Designing a nanobody against a HigA antitoxin

The target is a bacterial addiction module antidote protein of the HigA family, the antitoxin half of a toxin-antitoxin pair.

Target sequence: MTHTHPGGTIKDACLDELGLNVTDGAKVLGVTRNTLSRIVNGHSGISADMAIRLEKAGWSNADMWLRLQAAYDLAQARLHEDEIHVERYELA

Starting nanobody sequence: QVQLVESGGGLVQAGGSLRLSCAASGFLFRLGEFAWYRQAPGKEREWVAAIRLIFDEIKYADSVKGRFTISRDNAKNTVYLQMNSLKPEDTAVYYCYVETARSYWGQGTQVTVSA

This is the structural model for those sequences.
């Protein structure tokens, strides 16, 4: 297990460290409680909009969050990479 | 208020070891992208090592690879630089640096390596 969902990082490294519940965190980030809850519980990924909100709150920069999401997505895709069939394209 | 406090510097003989500490406060530590820089008298500040805590990504300058090790202790909000096989050319003021939403520097700790 090499990757946790990025929403878990928001919960563990931001909300829990600051003593914020999901309702309070959502107010800080300017989103609905349901929107943040879905991310924290791993049902939604971190969008570019959310990454900017995290940055504006002072919680790292947007690039970090998007790279974290991309790393997670790639790790999940590799679990079934044997089902992805592509031939190498020969360059001139 | 963000603070980075370096410690562990001192005078050591060539071939010796020192461990530098950077105690961090005032920001969400686990989101920090930390680095050590050093500046010798009359020279420009140079990058030594970096750790991106979220990614567990570590990098070193070529001049210190194999001799220096950067690490962290999340419970203590502290980043370390273990410096082994020290040489006189490692003599410098060592600075802790962090980037989170903004960039911050520590005040520095002197490391002096005598022949």
């Amino acid at each position: 297990m090499t990757h946790t969902h990025p929403g878990g990082t928001i919960k563990d490294a931001c909300l829990d460290e600051l003593g914020l519940n999901v309702t309070d965190g959502a107010k800080v980030l300017g989103v609905t409680r349901n929107t943040l809850s879905r991310i924290v519980n791993g049902h939604s990924g971190i969008s570019a909009d959310m990454a900017i909100r995290l940055e504006k709150a002072g919680w790292s920069n947007a690039d970090m969050w998007l790279r974290l999401q991309a790393a997670y997505d790639l790790a999940q895709a590799r679990l079934h990479e044997d089902e992805i069939h592509v031939e190498r394209y020969e360059l001139a | 208020q963000v603070q980075l406090v370096e410690s562990g510097g001192g005078l050591v003989q060539a071939g010796g070891s020192l461990r530098l500490s950077c105690a961090a406060s005032g920001f969400l530590f686990r989101l920090g992208e930390f680095a050590w820089y050093r500046q010798a008298p009359g020279k420009e500040r140079e990058w030594v090592a970096a750790i991106r805590l979220i990614f567990d990504e570590i990098k070193y300058a070529d001049s210190v690879k194999g001799r220096f090790t950067i690490s962290r202790d999340n419970a203590k909000n502290t980043v370390y630089l273990q410096m082994n096989s020290l040489k006189p050319e490692d003599t410098a003021v060592y600075y802790c640096y962090v980037e989170t939403a903004r960039s911050y520097w520590g005040q520095g700790t002197q490391v002096t390596v005598s022949a």

The site on the target comprises a helical stretch from Thr9 to Leu18, a loop from Gly58 to Asn61, and the helices flanking that loop, which carry Glu55 on one side and Asp63 to Leu68 on the other. All structures and outcomes described here are computed predictions, not measurements.

The starting nanobody is the first lead. In its CDR1, Leu28 rests against target Cys14, Leu18 and Trp59, while Arg30 and Leu31 meet target Ala13 and Glu33 pairs with target Arg67. In CDR2, Ile54 and Phe55 cover target Met64 and Leu68. In CDR3, Ala101 touches target Gly58.

The I54F/S103R variant is predicted to bind less tightly than the starting design. It enlarges binder Ile54 and adds a charge at binder Ser103, which has no lasting contact with the target. The variant cannot be placed reliably, so contacts do not explain the loss.

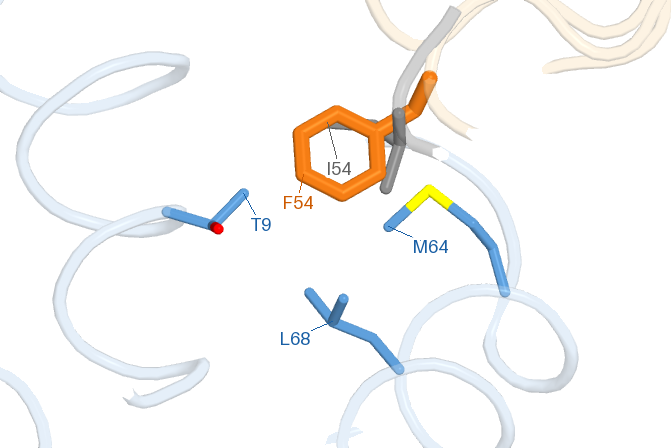
I54F is shown near target Thr9, Met64 and Leu68, with the old side chain gray, the new one orange and target residues blue. Here and below, any dashes link polar atoms that lie close in one sampled model; a bond that most other predictions lack is treated as absent in the text.

A101G leaves the nanobody an about equally good binder in the model. Binder residue 101 gives up its packing against target Gly58, and its backbone forms hydrogen bonds with target Ser60 and Asn61. Binder Leu31 gains a hydrogen bond to target Ser60 but loses contact with Trp59. These changes may offset one another, and the swap is not kept.

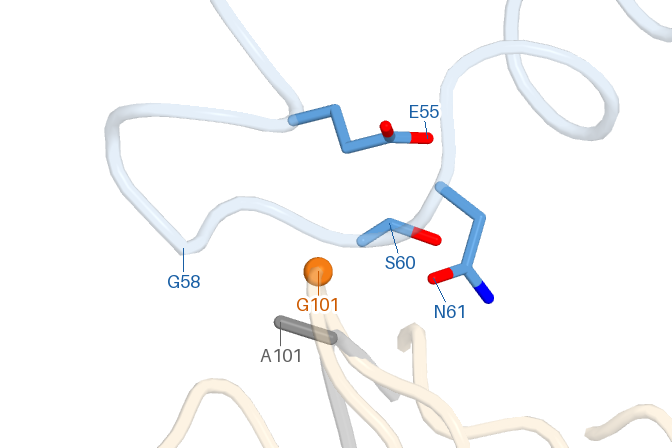
A101G is shown with target Glu55, Gly58, Ser60 and Asn61.

Owing to E99R/A101G, the complex is predicted to strengthen. Binder Glu99 only grazes target Asn61, whereas Arg99 lies against it, makes a backbone hydrogen bond with it and forms a salt bridge with target Asp63. Binder Gly101 again bonds to the target loop. Since A101G alone changes little, the gain probably comes from placing a positive charge near the aspartate, at least with the glycine present. This variant becomes the current lead.

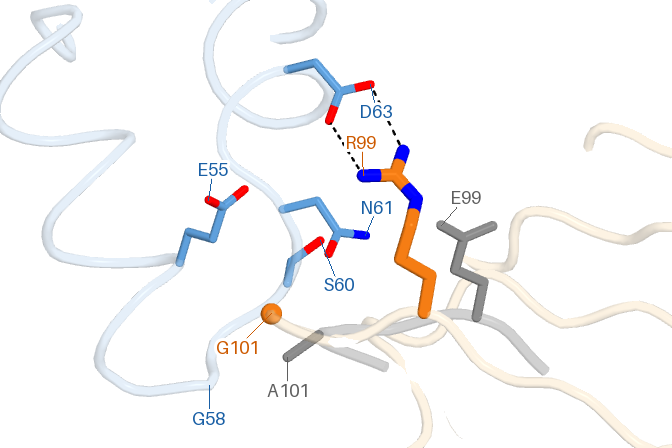
E99R and A101G are shown with target Glu55, Gly58, Ser60, Asn61 and Asp63.

With R30K/F55Y/R99G, the modelled complex seems more loosely bound. Binder Lys30 gains salt bridges with target Asp12 and Glu17, but Gly99 loses the arginine's hold on target Asn61 and Asp63. Binder Tyr55 keeps target Leu68 while letting go of Met64 and Arg67. The losses apparently outweigh the new charge pairs, and the lead stands.

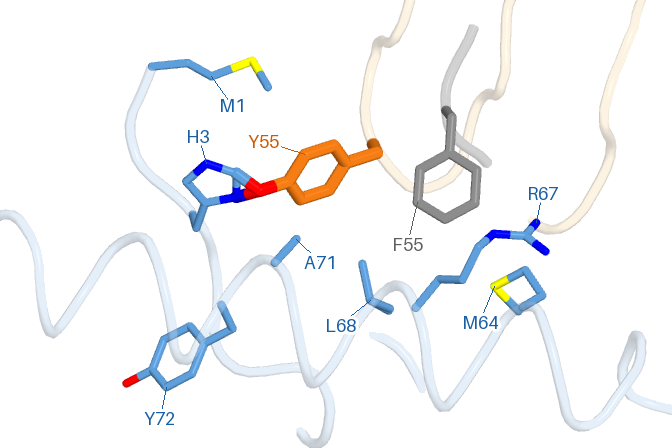
F55Y is shown among target residues including Met64, Arg67 and Leu68.

The E33F/T100M variant is expected to bind far less tightly than the current lead. Binder Phe33 loses the glutamate's hydrogen bond to target Asn61. Binder Met100 trades a hydrogen bond to the backbone of target Gly58 for packing against Trp59 and Ser60, and the bridge from binder Arg99 to target Asp63 disappears. Hydrophobic bulk seems a poor substitute for this polar network, though neither swap can be blamed separately.

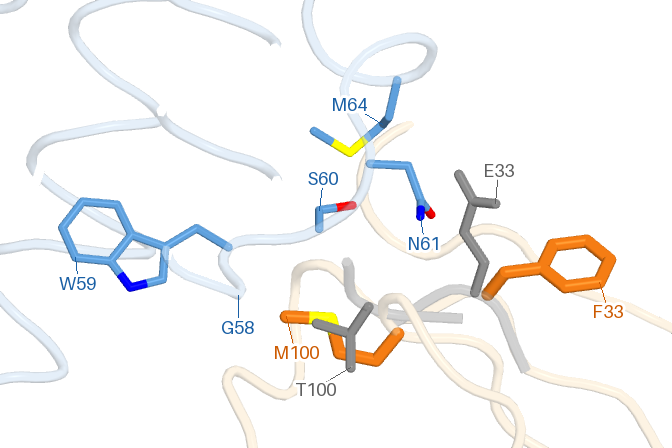
E33F and T100M are shown with target Gly58 to Asn61 and Met64.

E33Q leaves the nanobody a weaker predicted binder. Both glutamate and glutamine form a hydrogen bond with target Asn61, so the contacts do not explain the difference. Because the side chains are nearly the same size, the negative charge may matter, perhaps by making a better hydrogen bond acceptor.

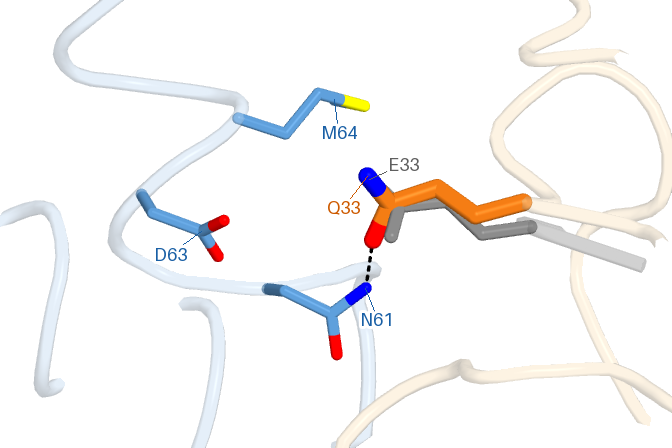
E33Q is shown with target Asn61, Asp63 and Met64.

Owing to I54F/E57F/R99Y, the computed complex weakens greatly. In the current lead, binder Glu57 pairs with target Arg67 and binder Arg99 with target Asp63. Aromatic replacements cannot form either salt bridge, which is a plausible cause, but the variant has no dependable binding geometry to confirm it.

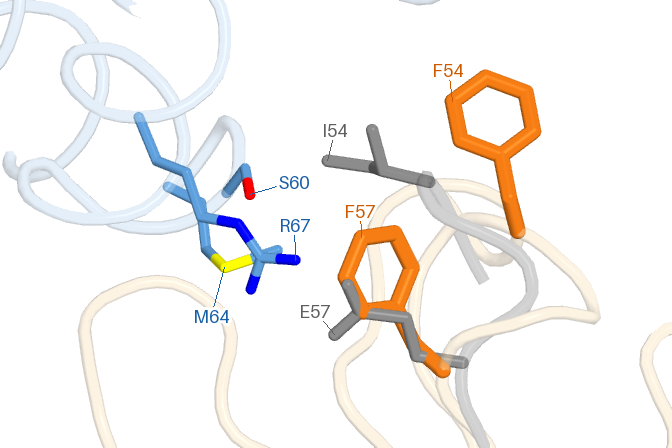
I54F and E57F, laid onto the earlier design's pose, are shown with target Ser60, Met64 and Arg67.

With E33K/F55H, the predicted complex seems much more loosely bound. One swap reverses the charge of a binder residue that bonds to target Asn61. The other puts a smaller, more polar ring where binder Phe55 covers target Met64, Arg67 and Leu68. Either could be costly, and the new contacts are too uncertain to interpret.

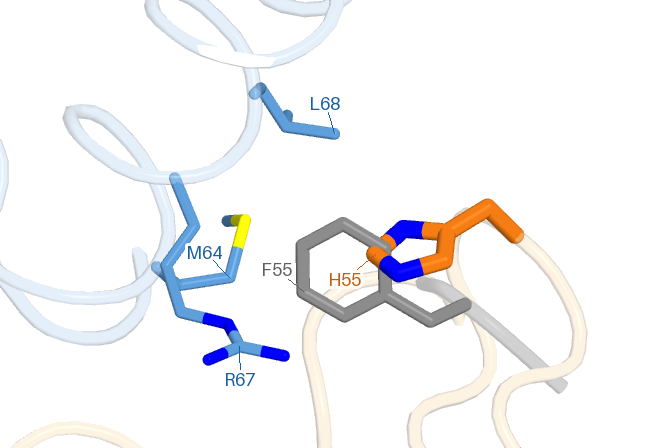
F55H is shown with target Met64, Arg67 and Leu68.

The L28N/F55V/G101N variant is predicted to bind far less tightly than the current lead. Binder Asn28 forms hydrogen bonds with target Ala13 and Glu17 but abandons the leucine's packing against Cys14, Leu18 and Trp59. Binder Val55 scarcely reaches target Leu68, while Asn101 keeps its backbone bond to target Ser60. Stripping cover from two hydrophobic patches probably costs more than the added hydrogen bonds return.

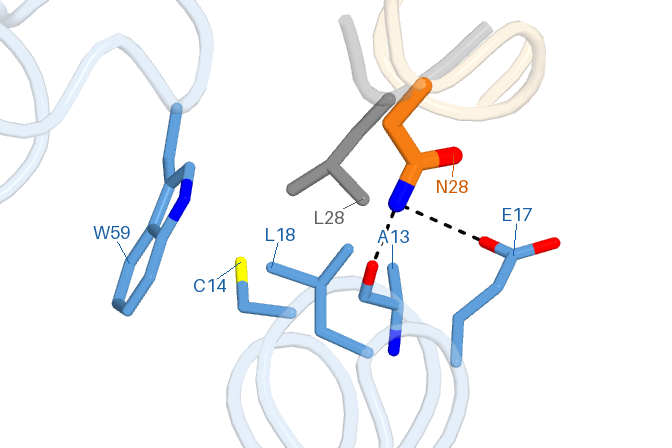
L28N is shown with target Ala13, Cys14, Glu17, Leu18 and Trp59.

I54F alone makes the nanobody a stronger binder in the model. In the lead, binder Ile54 contacts only target Met64, whereas the broader ring reaches Thr9 and Leu68 as well. This wider packing seems to outweigh a lost hydrogen bond between binder Glu33 and target Asn61. The earlier losses involving I54F therefore probably reflect its companion swaps or a different background. It joins E99R/A101G in the current lead.

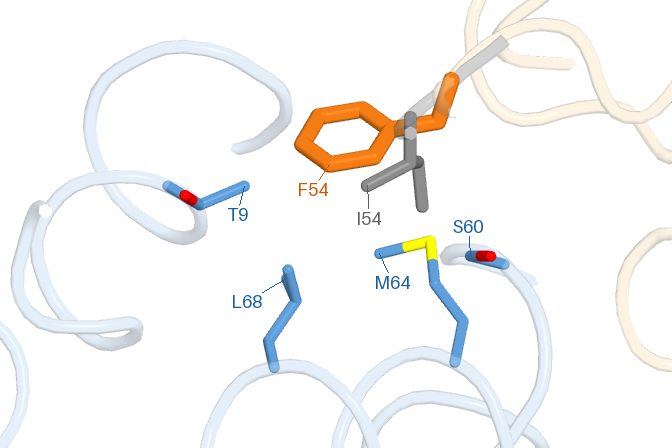
I54F is shown with target Thr9, Ser60, Met64 and Leu68.

Owing to L31I/E33Q, the complex is expected to weaken sharply. Binder Ile31 keeps target Ser60 but exchanges Ala13 and Met64 for Trp59. Binder Gln33 bonds to target Asn61, touches Met64 and removes a negative charge near Asp63. These contacts do not account for so large a loss, although its direction agrees with E33Q alone.

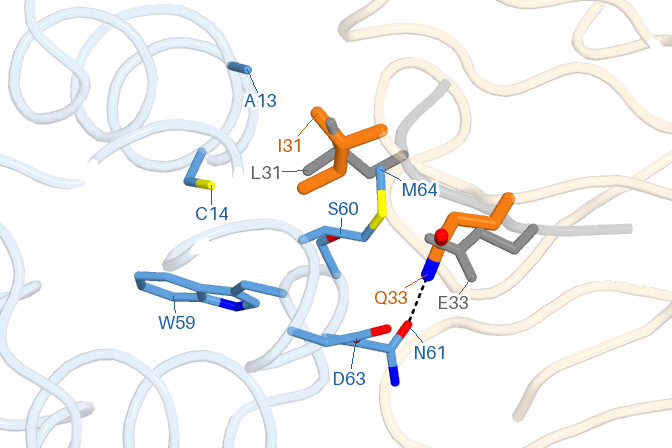
L31I and E33Q are shown with target residues including Ala13, Trp59, Ser60, Asn61 and Met64.

With L28Q/T100I/G101S, the modelled complex seems far more loosely bound. Binder Gln28 only skims the target patch that leucine covers, and Ile100 lacks the threonine hydroxyl and loses the bond to target Gly58. Binder Ser101 retains the backbone bond to target Ser60. The result fits a preference for binder Leu28 and Thr100 without isolating either.

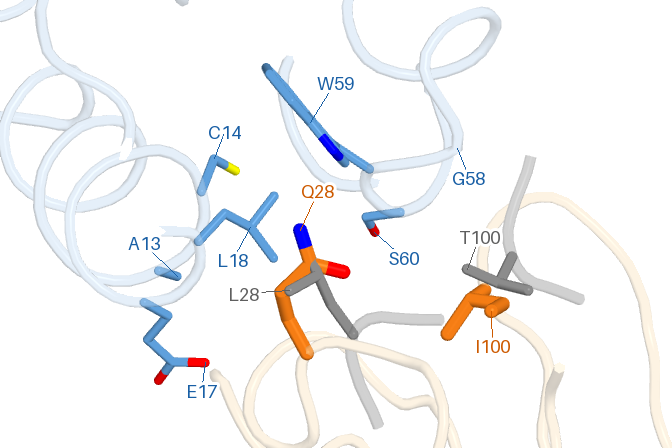
L28Q and T100I are shown with target residues including Cys14, Leu18, Gly58 and Trp59.

The L28Y/T100E/G101P variant is computed to bind much less tightly than the current lead. No trustworthy arrangement emerges, so any explanation rests on chemistry. Proline at binder position 101 has no amide hydrogen and restricts the backbone, which could disrupt pairing with the target loop. Tyrosine may also fit the leucine's place poorly.

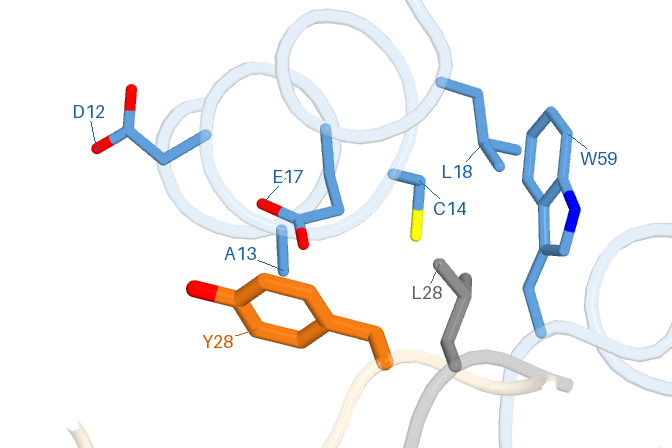
L28Y is shown with target Asp12, Ala13, Cys14, Glu17, Leu18 and Trp59.

L31I/R52N/R102G leaves the nanobody a stronger predicted binder. Binder Asn52 removes a positive charge close to target Arg67, and Gly102, replacing an arginine with no stable contact, brushes target Asn61. Binder Ile31 here holds target Ala13 and Ser60, Glu33 regains its bond to target Asn61, and Phe54 shifts from target Thr9 to Ser60. Relief of repulsion is a reasonable explanation, but the swaps are not separated. All three enter the current lead.

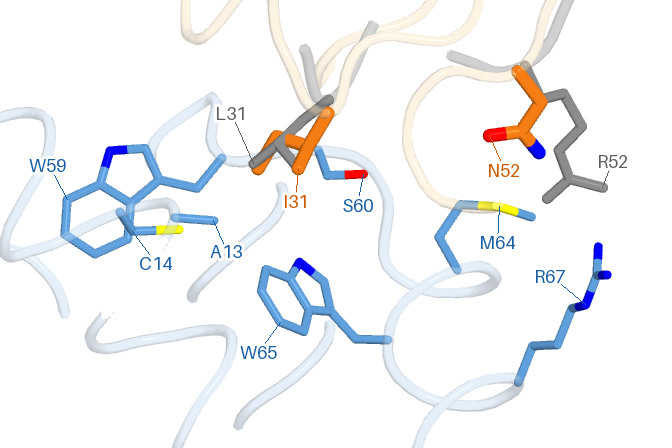
L31I and R52N are shown with target residues including Ala13, Ser60, Met64 and Arg67.

Owing to E33T/N52Q, the modelled complex weakens. The shorter binder Thr33 loses the hydrogen bond to target Asn61 and the packing against Met64, while binder Gln52, like asparagine, makes only glancing contact. Binder Ile31 and Phe54 also lose some of their partners. Lost reach at binder position 33 may contribute.

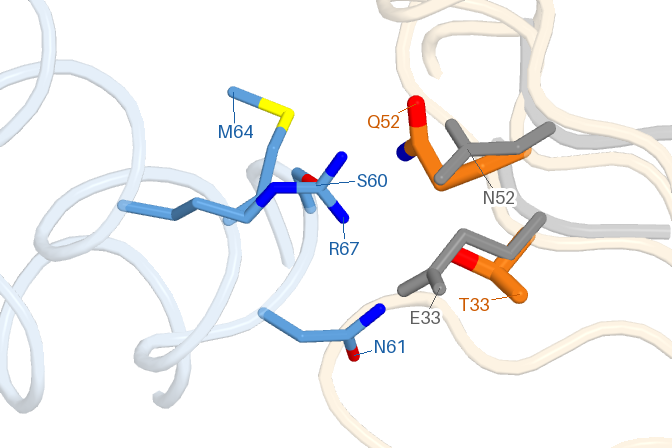
E33T and N52Q are shown with target Ser60, Asn61, Met64 and Arg67.

With I31S/R99G, the predicted complex seems far more loosely bound. The swaps remove the binder's hydrophobic side chain against target Ala13 and its charged partner for target Asp63. Both losses probably matter, but the variant's position on the target is too uncertain to tell.

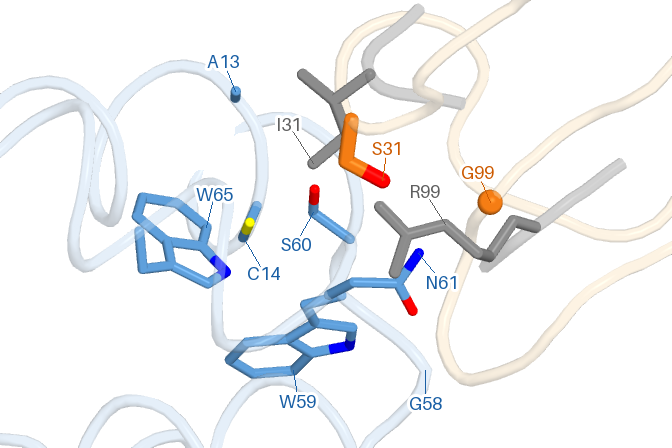
I31S and R99G are shown with target residues including Ala13, Trp59, Ser60 and Asn61.

The best design carries L31I/R52N/I54F/E99R/A101G/R102G. It is predicted to bind far better than the starting nanobody, and its interface is modelled with confidence.

Final sequence: QVQLVESGGGLVQAGGSLRLSCAASGFLFRIGEFAWYRQAPGKEREWVAAINLFFDEIKYADSVKGRFTISRDNAKNTVYLQMNSLKPEDTAVYYCYVRTGGSYWGQGTQVTVSA

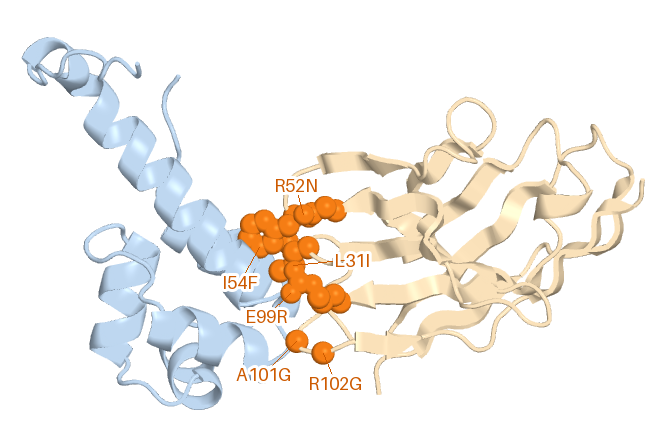
The whole final complex is shown with the target pale blue, the binder pale orange and side chains that differ from the start as orange spheres.

Against this target, the predictions favor a binder that covers two hydrophobic patches and forms hydrogen bonds with the adjoining loop. Aliphatic side chains suit binder position 28, against target Cys14, Leu18 and Trp59, and position 31, against target Ala13 and Ser60. Phenylalanines suit binder positions 54 and 55, over target Met64 and Leu68. Binder Glu33, Thr100 and the Gly101 backbone supply hydrogen bonds to the loop. Complementary charges complete the interface, pairing binder Arg99 with target Asp63, binder Glu57 with target Arg67, and binder Arg30 with target Glu17.

The predictions disfavor replacing binder Glu33, even with glutamine. On the less direct evidence of combined swaps, they also argue against polar side chains at binder positions 28, 31 and 55, larger ones at 100 and 101, loss of the arginine at 99, and a positive charge at 52 beside target Arg67.